# Mutating a nanobody against a bacterial DUF3859 domain-containing protein

The target was a bacterial DUF3859 domain-containing protein: MAKAKAQVEIKSYGIYNLWDKDDKKLPKVQKFTSQVPAEVDIEFGFIVNIKKAKGQKIRYCVYHPNIPDKKGNVMPPFDGEEYIRNNNWDFYLGDTIWLPIEDKVGEWRMTIEIDGVEIASKTFDVNLPELDGEIGFWKRRGF

The starting nanobody, numbered sequentially along its chain, was: QVQLQESGGGLVQPGGSLRLSCAASGTSVEDSSLGWYRQAPGKERELVASIDAQGIAHYAESVEGRFTISRDNVKNTLYLQMNSLKPEDTAMYYCRDYPRRSWGQGTQVTVSS

Predicted starting complex, target first:
Amino acid sequence: MAKAKAQVEIKSYGIYNLWDKDDKKLPKVQKFTSQVPAEVDIEFGFIVNIKKAKGQKIRYCVYHPNIPDKKGNVMPPFDGEEYIRNNNWDFYLGDTIWLPIEDKVGEWRMTIEIDGVEIASKTFDVNLPELDGEIGFWKRRGF
Amino acid sequence: QVQLQESGGGLVQPGGSLRLSCAASGTSVEDSSLGWYRQAPGKERELVASIDAQGIAHYAESVEGRFTISRDNVKNTLYLQMNSLKPEDTAMYYCRDYPRRSWGQGTQVTVSS
Repeated sequence: MAKAKAQVEIKSYGIYNLWDKDDKKLPKVQKFTSQVPAEVDIEFGFIVNIKKAKGQKIRYCVYHPNIPDKKGNVMPPFDGEEYIRNNNWDFYLGDTIWLPIEDKVGEWRMTIEIDGVEIASKTFDVNLPELDGEIGFWKRRGF
Repeated sequence: QVQLQESGGGLVQPGGSLRLSCAASGTSVEDSSLGWYRQAPGKERELVASIDAQGIAHYAESVEGRFTISRDNVKNTLYLQMNSLKPEDTAMYYCRDYPRRSWGQGTQVTVSS
């Protein structure tokens, strides 16, 4: 017998408020966009709704634009796993821009899989802001 | 599982010093990008200092020259040395592991005359 298939919908994407992974509440979307300014503390990602999949496990990956490790080698994608808690489950996958800015510029692809099958993905372009954007951002936040 | 535990906060007079500690487990401070944030009542969290995997530190303009971020790879602990403290530095201080998006529980710093 075939199991009921998971039903997946992207509910929001783009720029979110700064978020604590251990907070029980999801972050609040601030702007729907795939164009992300390369500024410190910009939180970006997407919220997916997954139905009819309680007890299954997601694997998520964040493919970053060549962020180096201590030795200067490109780090592997950032990844993790979560069990689906109920049959109408919302999950946020995202990241925050941190220093140095330049190695965060580029394409970020975020994926969610169940049993090795991709069920959702979103791609963001992280770009340097206008000429004085980085400096302006830091001045507004006290940097 | 990444866990971060802050300590070292307290009540201090203006001009005093404190050293905050963030003990980490489930991640290595040696190879990670880490930061200190603070949040005063009614305000958003703001970045105070960060250190990348290469050991390069960055500071908020308001604390530069007064605060020093560092790590001890043996103890797997991130530090924030805070000197010349001002009443404006009063806040809950949090450490953060950027790649794993983990926060600590916070430690209170109160600077009061």

All structures and outcomes here were computed predictions, and none was confirmed by experiment.

## Step 1: Arg101→Lys

Arg101, in the nanobody's CDR3, lay against target Trp19, Gly94 and Asp95, with a salt bridge to Glu43 and a hydrogen bond to the Gly94 backbone. The lysine variant ranked about the same, so the starting sequence remained the working design. Lysine contacted only target Asp95, forming a salt bridge that may have offset the lost interactions.

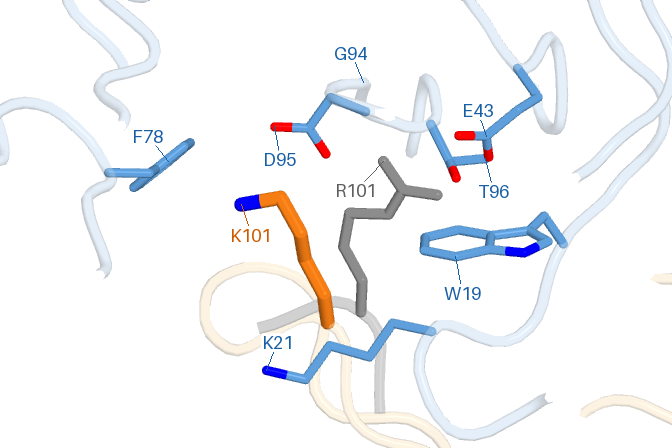
Arg101→Lys, with the old side chain gray, the new one orange, and target residues including Trp19, Glu43 and Asp95 blue. Each close-up shows one of several predicted models, with close polar atoms joined by dashes; some don't hold up in repeat predictions, and the text doesn't count them.

## Step 2: Ser33→Pro

Ser33 in CDR1 rested against target Trp98 and hydrogen-bonded to it. Proline ranked higher and entered the working design. It gave up the hydrogen bond but stayed on Trp98, and its nonpolar ring probably suited the indole better than a hydroxyl did. Elsewhere, nanobody Arg101 gained packing and a hydrogen bond with target Tyr60, while nanobody Arg96 lost its packing against target Thr96.

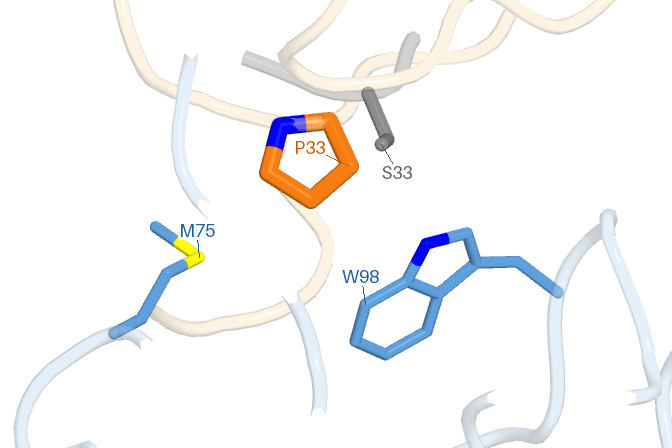
Ser33→Pro beside target Met75 and Trp98.

## Step 3: Gln54→Asn

Gln54 in CDR2 leaned on target Lys70. With asparagine, the nanobody was predicted to bind worse, and glutamine stayed. Asn54 made no consistent target contact, perhaps because it was a methylene too short. Nanobody Arg101 also lost its contacts with target Tyr60.

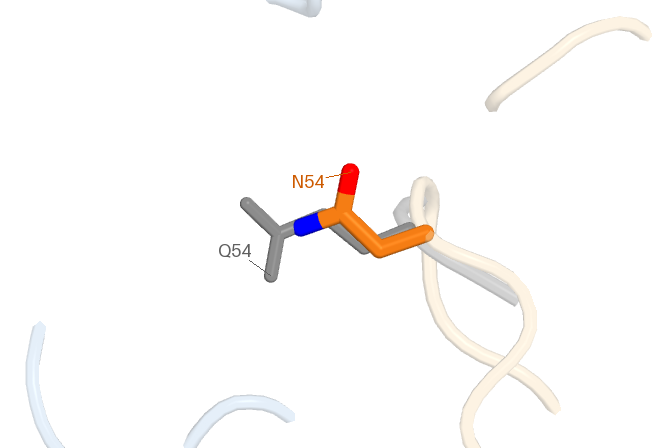
Gln54→Asn, with the old binder overlaid on the new pose and no target residue near enough to draw.

## Step 4: Pro33→Asp

Pro33 in CDR1 sat against target Trp98. Aspartate scored far below the working design and was dropped. The nanobody could no longer be placed reliably on the target. A likely cause was the cost of stripping water from a carboxylate beside an aromatic ring, where uncharged serine and proline had both fitted.

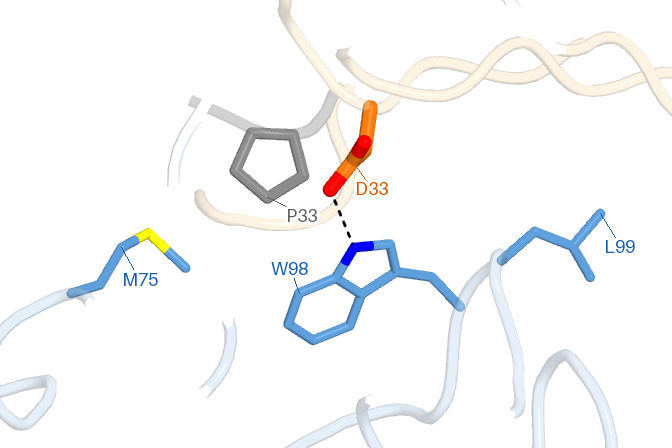
Pro33→Asp with target Met75, Trp98 and Leu99.

## Step 5: Asp31→Tyr

Asp31 in CDR1 only grazed target Lys70 and Met75. Tyrosine ranked lower and was not kept. It packed against Lys70, while nanobody Arg101 lost hold of target Tyr60. The added packing may have been worth less than a negative charge near the lysine.

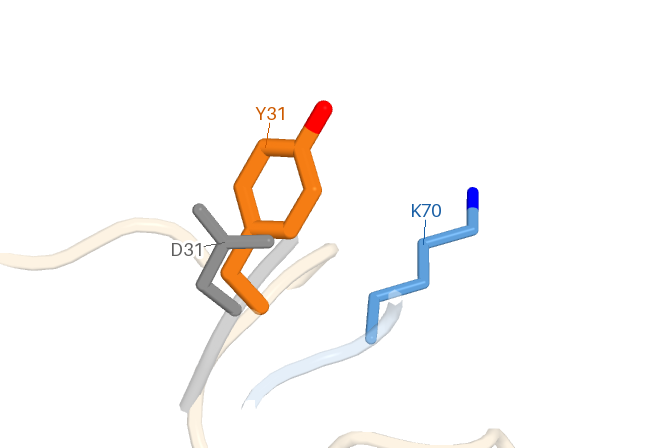
Asp31→Tyr next to target Lys70.

## Step 6: Ala53→Pro

Ala53 in CDR2 touched target Asp69. Proline was expected to reduce affinity, so alanine remained. Pro53 contacted target Lys70 instead, and nanobody Arg101 exchanged its contacts with target Tyr60 for packing against Leu93. Proline's restricted backbone may have reshaped CDR2 and shifted how the nanobody sat.

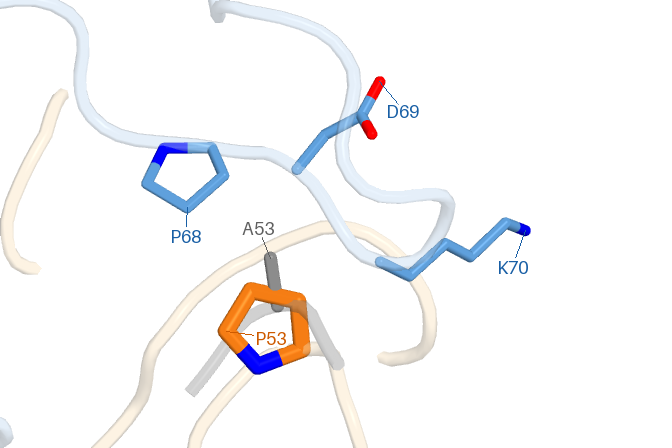
Ala53→Pro near target Pro68, Asp69 and Lys70.

## Step 7: Arg96→Gln

Arg96 in CDR3 hydrogen-bonded to target Thr96. Glutamine ranked far lower and was discarded. No dependable binding arrangement emerged for this variant. Glutamine can also form hydrogen bonds, so the loss suggested a need for arginine's reach or its positive charge on this acidic part of the target.

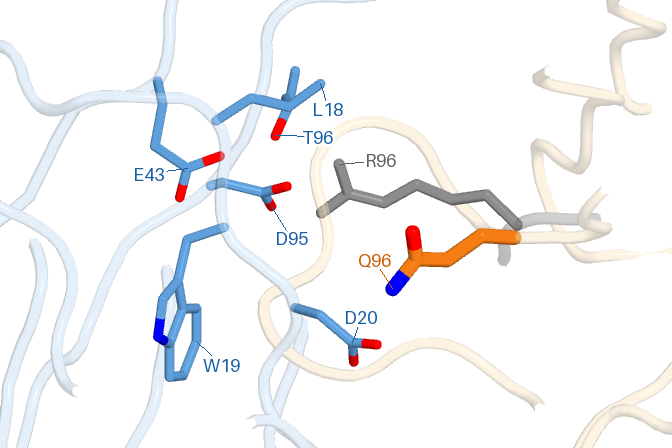
Arg96→Gln, overlaid on the earlier design's pose, with target residues including Asp20, Glu43, Asp95 and Thr96.

## Step 8: His58→Tyr

His58 in CDR2 lay against target Leu99. The tyrosine variant was predicted to bind better and became the working design. Tyr58 reached target Pro100 as well as Leu99, so the larger ring probably covered more of this hydrophobic loop. The gain came even though nanobody Arg101 lost its hydrogen bond to target Tyr60.

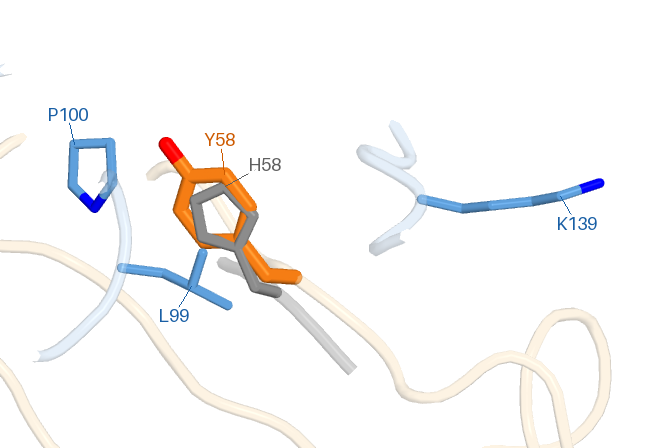
His58→Tyr with target Leu99, Pro100 and Lys139.

## Step 9: Asp52→Phe

Asp52 in CDR2 contacted target Pro100. Phenylalanine scored far below the working design and was set aside. The prediction gave no trustworthy placement of the nanobody, leaving the cause uncertain. Despite the nonpolar surroundings, the ring may have been too bulky, or aspartate may have helped hold the CDR2 turn in shape.

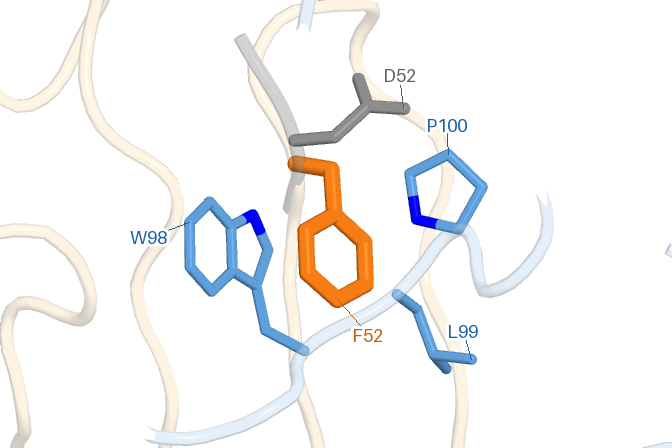
Asp52→Phe with target Trp98, Leu99 and Pro100.

## Step 10: Arg101→Pro

By now, nanobody Arg101 touched target Trp19 and Asp95, paired with Glu43, and hydrogen-bonded to Thr96 and the Gly94 backbone. Proline left the ranking essentially unchanged, and arginine stayed. Pro101 kept the Trp19 contact and made a backbone-to-backbone hydrogen bond with target Lys21, while nanobody Arg100 picked up target Tyr60. With lysine also tolerated, Arg101's extensive network appeared replaceable.

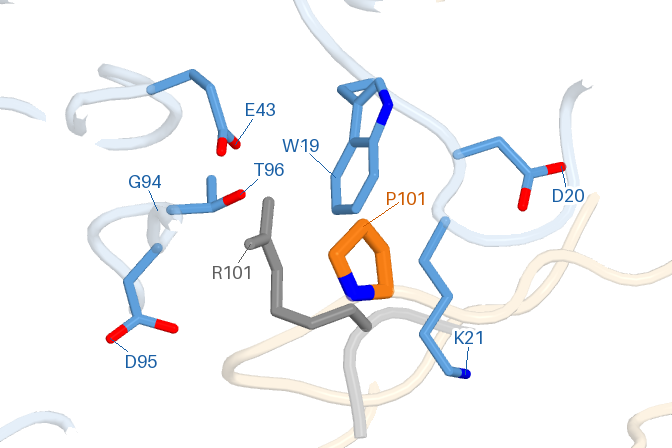
Arg101→Pro among target residues including Trp19, Lys21, Glu43 and Asp95.

## Step 11: Ala53→Glu

Nanobody Ala53 still rested on target Asp69. Glutamate scored about level with the working design and was not adopted. It packed against target Trp98 and hydrogen-bonded to it, while nanobody Gln54 lost its hydrogen bond to the Asp69 backbone. The gain and loss may have cancelled, and glutamate would not have constrained the loop as proline could.

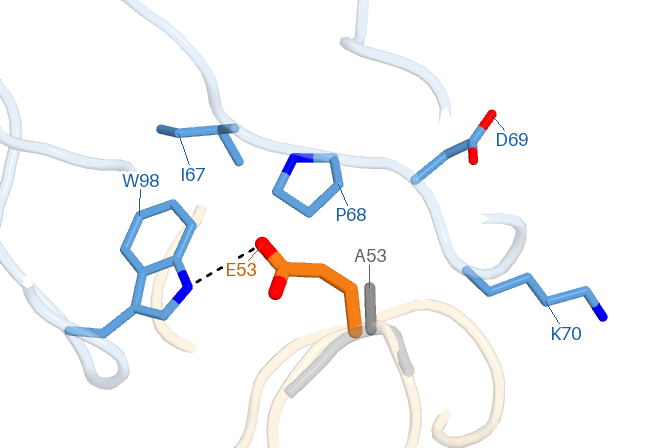
Ala53→Glu near target residues including Asp69, Lys70 and Trp98.

## Step 12: Tyr59→Leu

Tyr59 in CDR2 made only glancing contact with target Trp138 and Arg141. Predicted binding was about the same with leucine, so the working design stood. Leu59 merely brushed target Phe143, suggesting that this position lay at the fringe of the interface and contributed little.

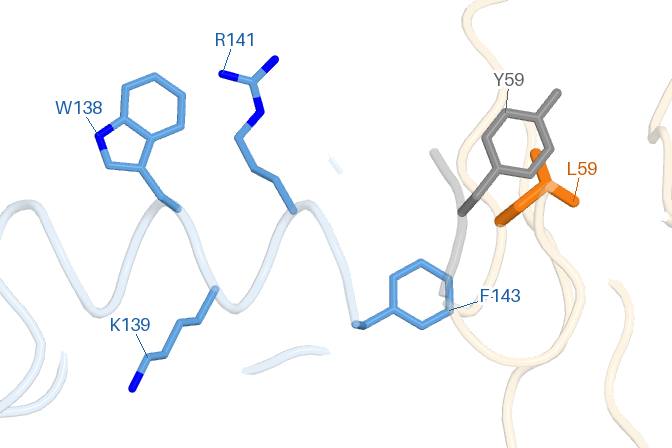
Tyr59→Leu with target Trp138, Lys139, Arg141 and Phe143.

## Step 13: Gln54→Tyr

Nanobody Gln54 lay along target Lys70 and hydrogen-bonded to the Asp69 backbone. Tyrosine ranked far lower and was rejected. It kept the Lys70 contact without the hydrogen bond. That bond had vanished harmlessly in step 11, so the contacts did not fully explain the drop. Since asparagine had also ranked lower, glutamine's combination of length and slimness may have been what mattered.

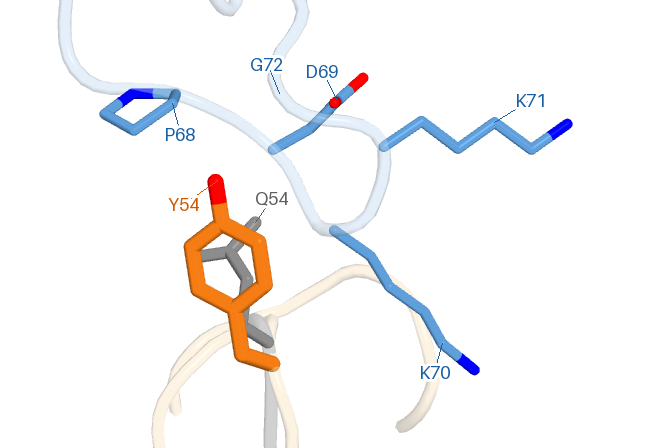
Gln54→Tyr beside the target loop from Pro68 to Gly72.

## Step 14: Arg96→Asn

Nanobody Arg96 now formed a salt bridge with target Asp41, besides packing against Thr96 and hydrogen-bonding to it. Asparagine was expected to reduce affinity sharply, and arginine was retained. Asn96 had no persistent contact with the target. As with glutamine, a shorter, neutral amide apparently could not stand in for a long cation.

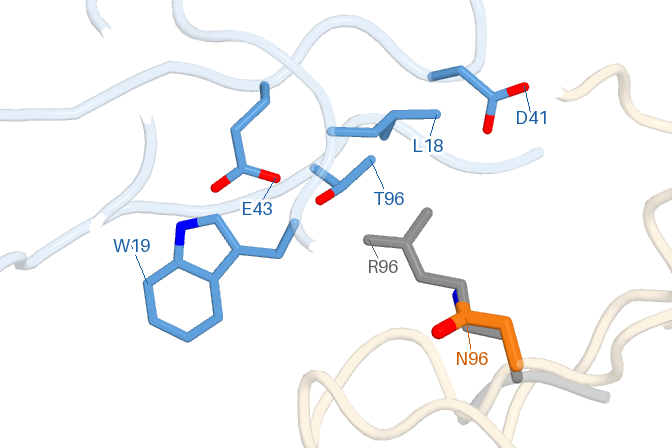
Arg96→Asn with target residues including Asp41, Glu43 and Thr96.

## Step 15: Tyr58→Lys

Nanobody Tyr58 covered target Leu99 and Pro100. The lysine variant scored far below the working design and went no further. Its position on the target was too uncertain to read contacts from. The order of tyrosine, then histidine, then lysine suggested that this patch favored a broad ring over a flexible, charged chain.

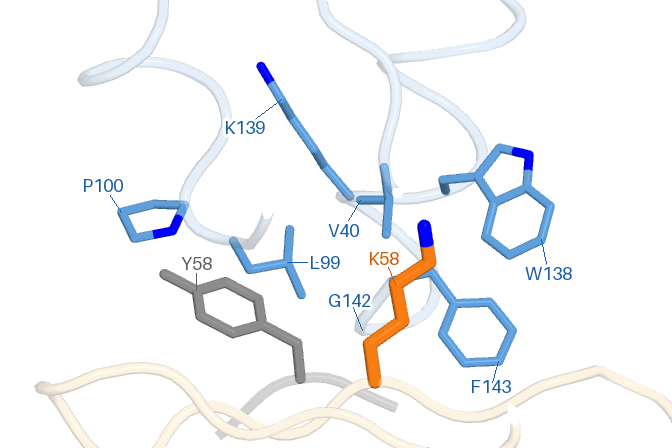
Tyr58→Lys with target residues including Val40, Leu99, Pro100 and Lys139.

## Step 16: Pro99→Arg

Pro99 in CDR3 nestled against target Phe78 and Trp98. Arginine ranked higher, and the mutation was carried forward. Arg99 kept both aromatic neighbors and added a salt bridge to target Asp95. Its long side chain probably replaced proline's packing while delivering a complementary charge. Meanwhile, nanobody Ala53 lost its packing against target Asp69, and nanobody Gln54 lost its hydrogen bond to that residue's backbone.

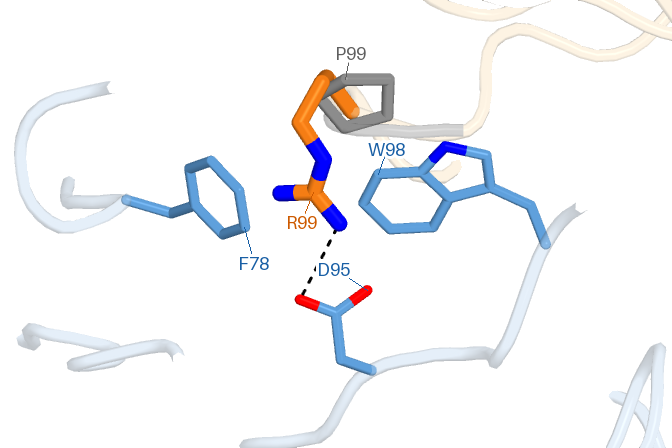
Pro99→Arg with target Phe78, Asp95 and Trp98.

## Step 17: Ala53→Val

Nanobody Ala53 now only skimmed target Asp69 and Lys70. Valine made no appreciable difference to the ranking, so alanine stayed. Val53 packed against target Asp69, Lys70 and Met75, and nanobody Gln54 regained its hydrogen bond to the Asp69 backbone. Why these extra contacts brought no benefit was unclear.

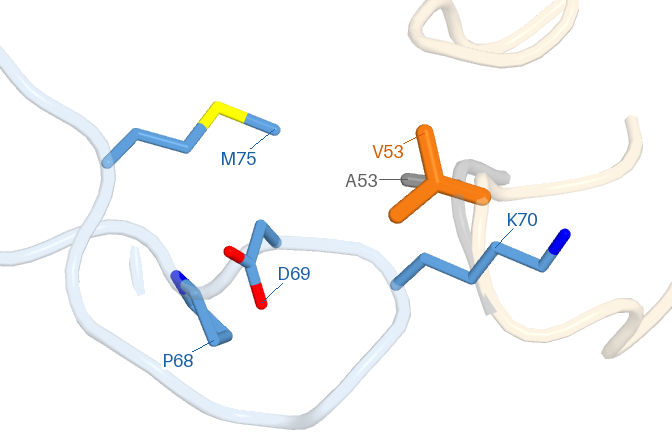
Ala53→Val beside target Pro68, Asp69, Lys70 and Met75.

## The final design: Ser33→Pro, His58→Tyr and Pro99→Arg

The best design came from step 16, ranked far higher than the start and had a confidently predicted interface.

Its sequence was: QVQLQESGGGLVQPGGSLRLSCAASGTSVEDSPLGWYRQAPGKERELVASIDAQGIAYYAESVEGRFTISRDNVKNTLYLQMNSLKPEDTAMYYCRDYRRRSWGQGTQVTVSS

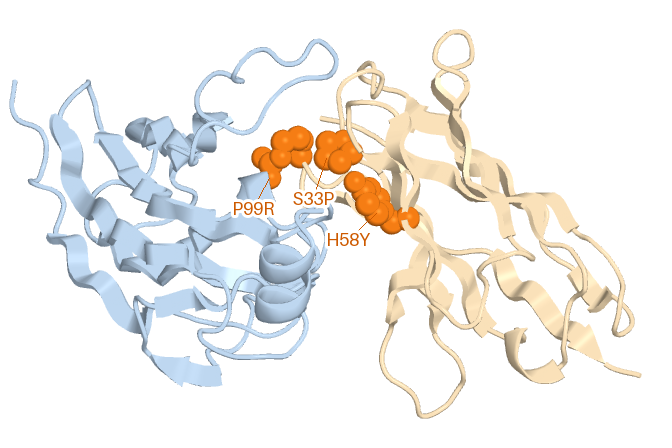
The whole final complex, with the target pale blue, the nanobody pale orange, and its Pro33, Tyr58 and Arg99 side chains as orange spheres.

## What this target wants from a binder

The predictions favored nonpolar cover for the target's Trp98, Leu99 and Pro100 loop, supplied by a compact proline at nanobody position 33 and a tyrosine ring at 58. They also favored long cations facing the acidic strands: nanobody Arg96 reached target Asp41 and Thr96, and nanobody Arg99 paired with target Asp95 while lying against Phe78 and Trp98. Near target Lys70, the preferred nanobody residues were Gln54 and an acidic Asp31, which joined Glu30 in salt-bridging that lysine in the final design. Nanobody Tyr37, Arg45, Tyr98 and Trp103 also made contacts but, like Glu30, were never varied.

On the nanobody, the predictions argued against aspartate at 33, lysine at 58, neutral amides at 96, the aromatic rings tried at 31, 52 and 54, a shorter amide at 54, and proline at 53. Positions 59 and 101 accepted the replacements tried, as did 53 apart from proline, so a residue's contacts alone were a poor guide to how much it mattered.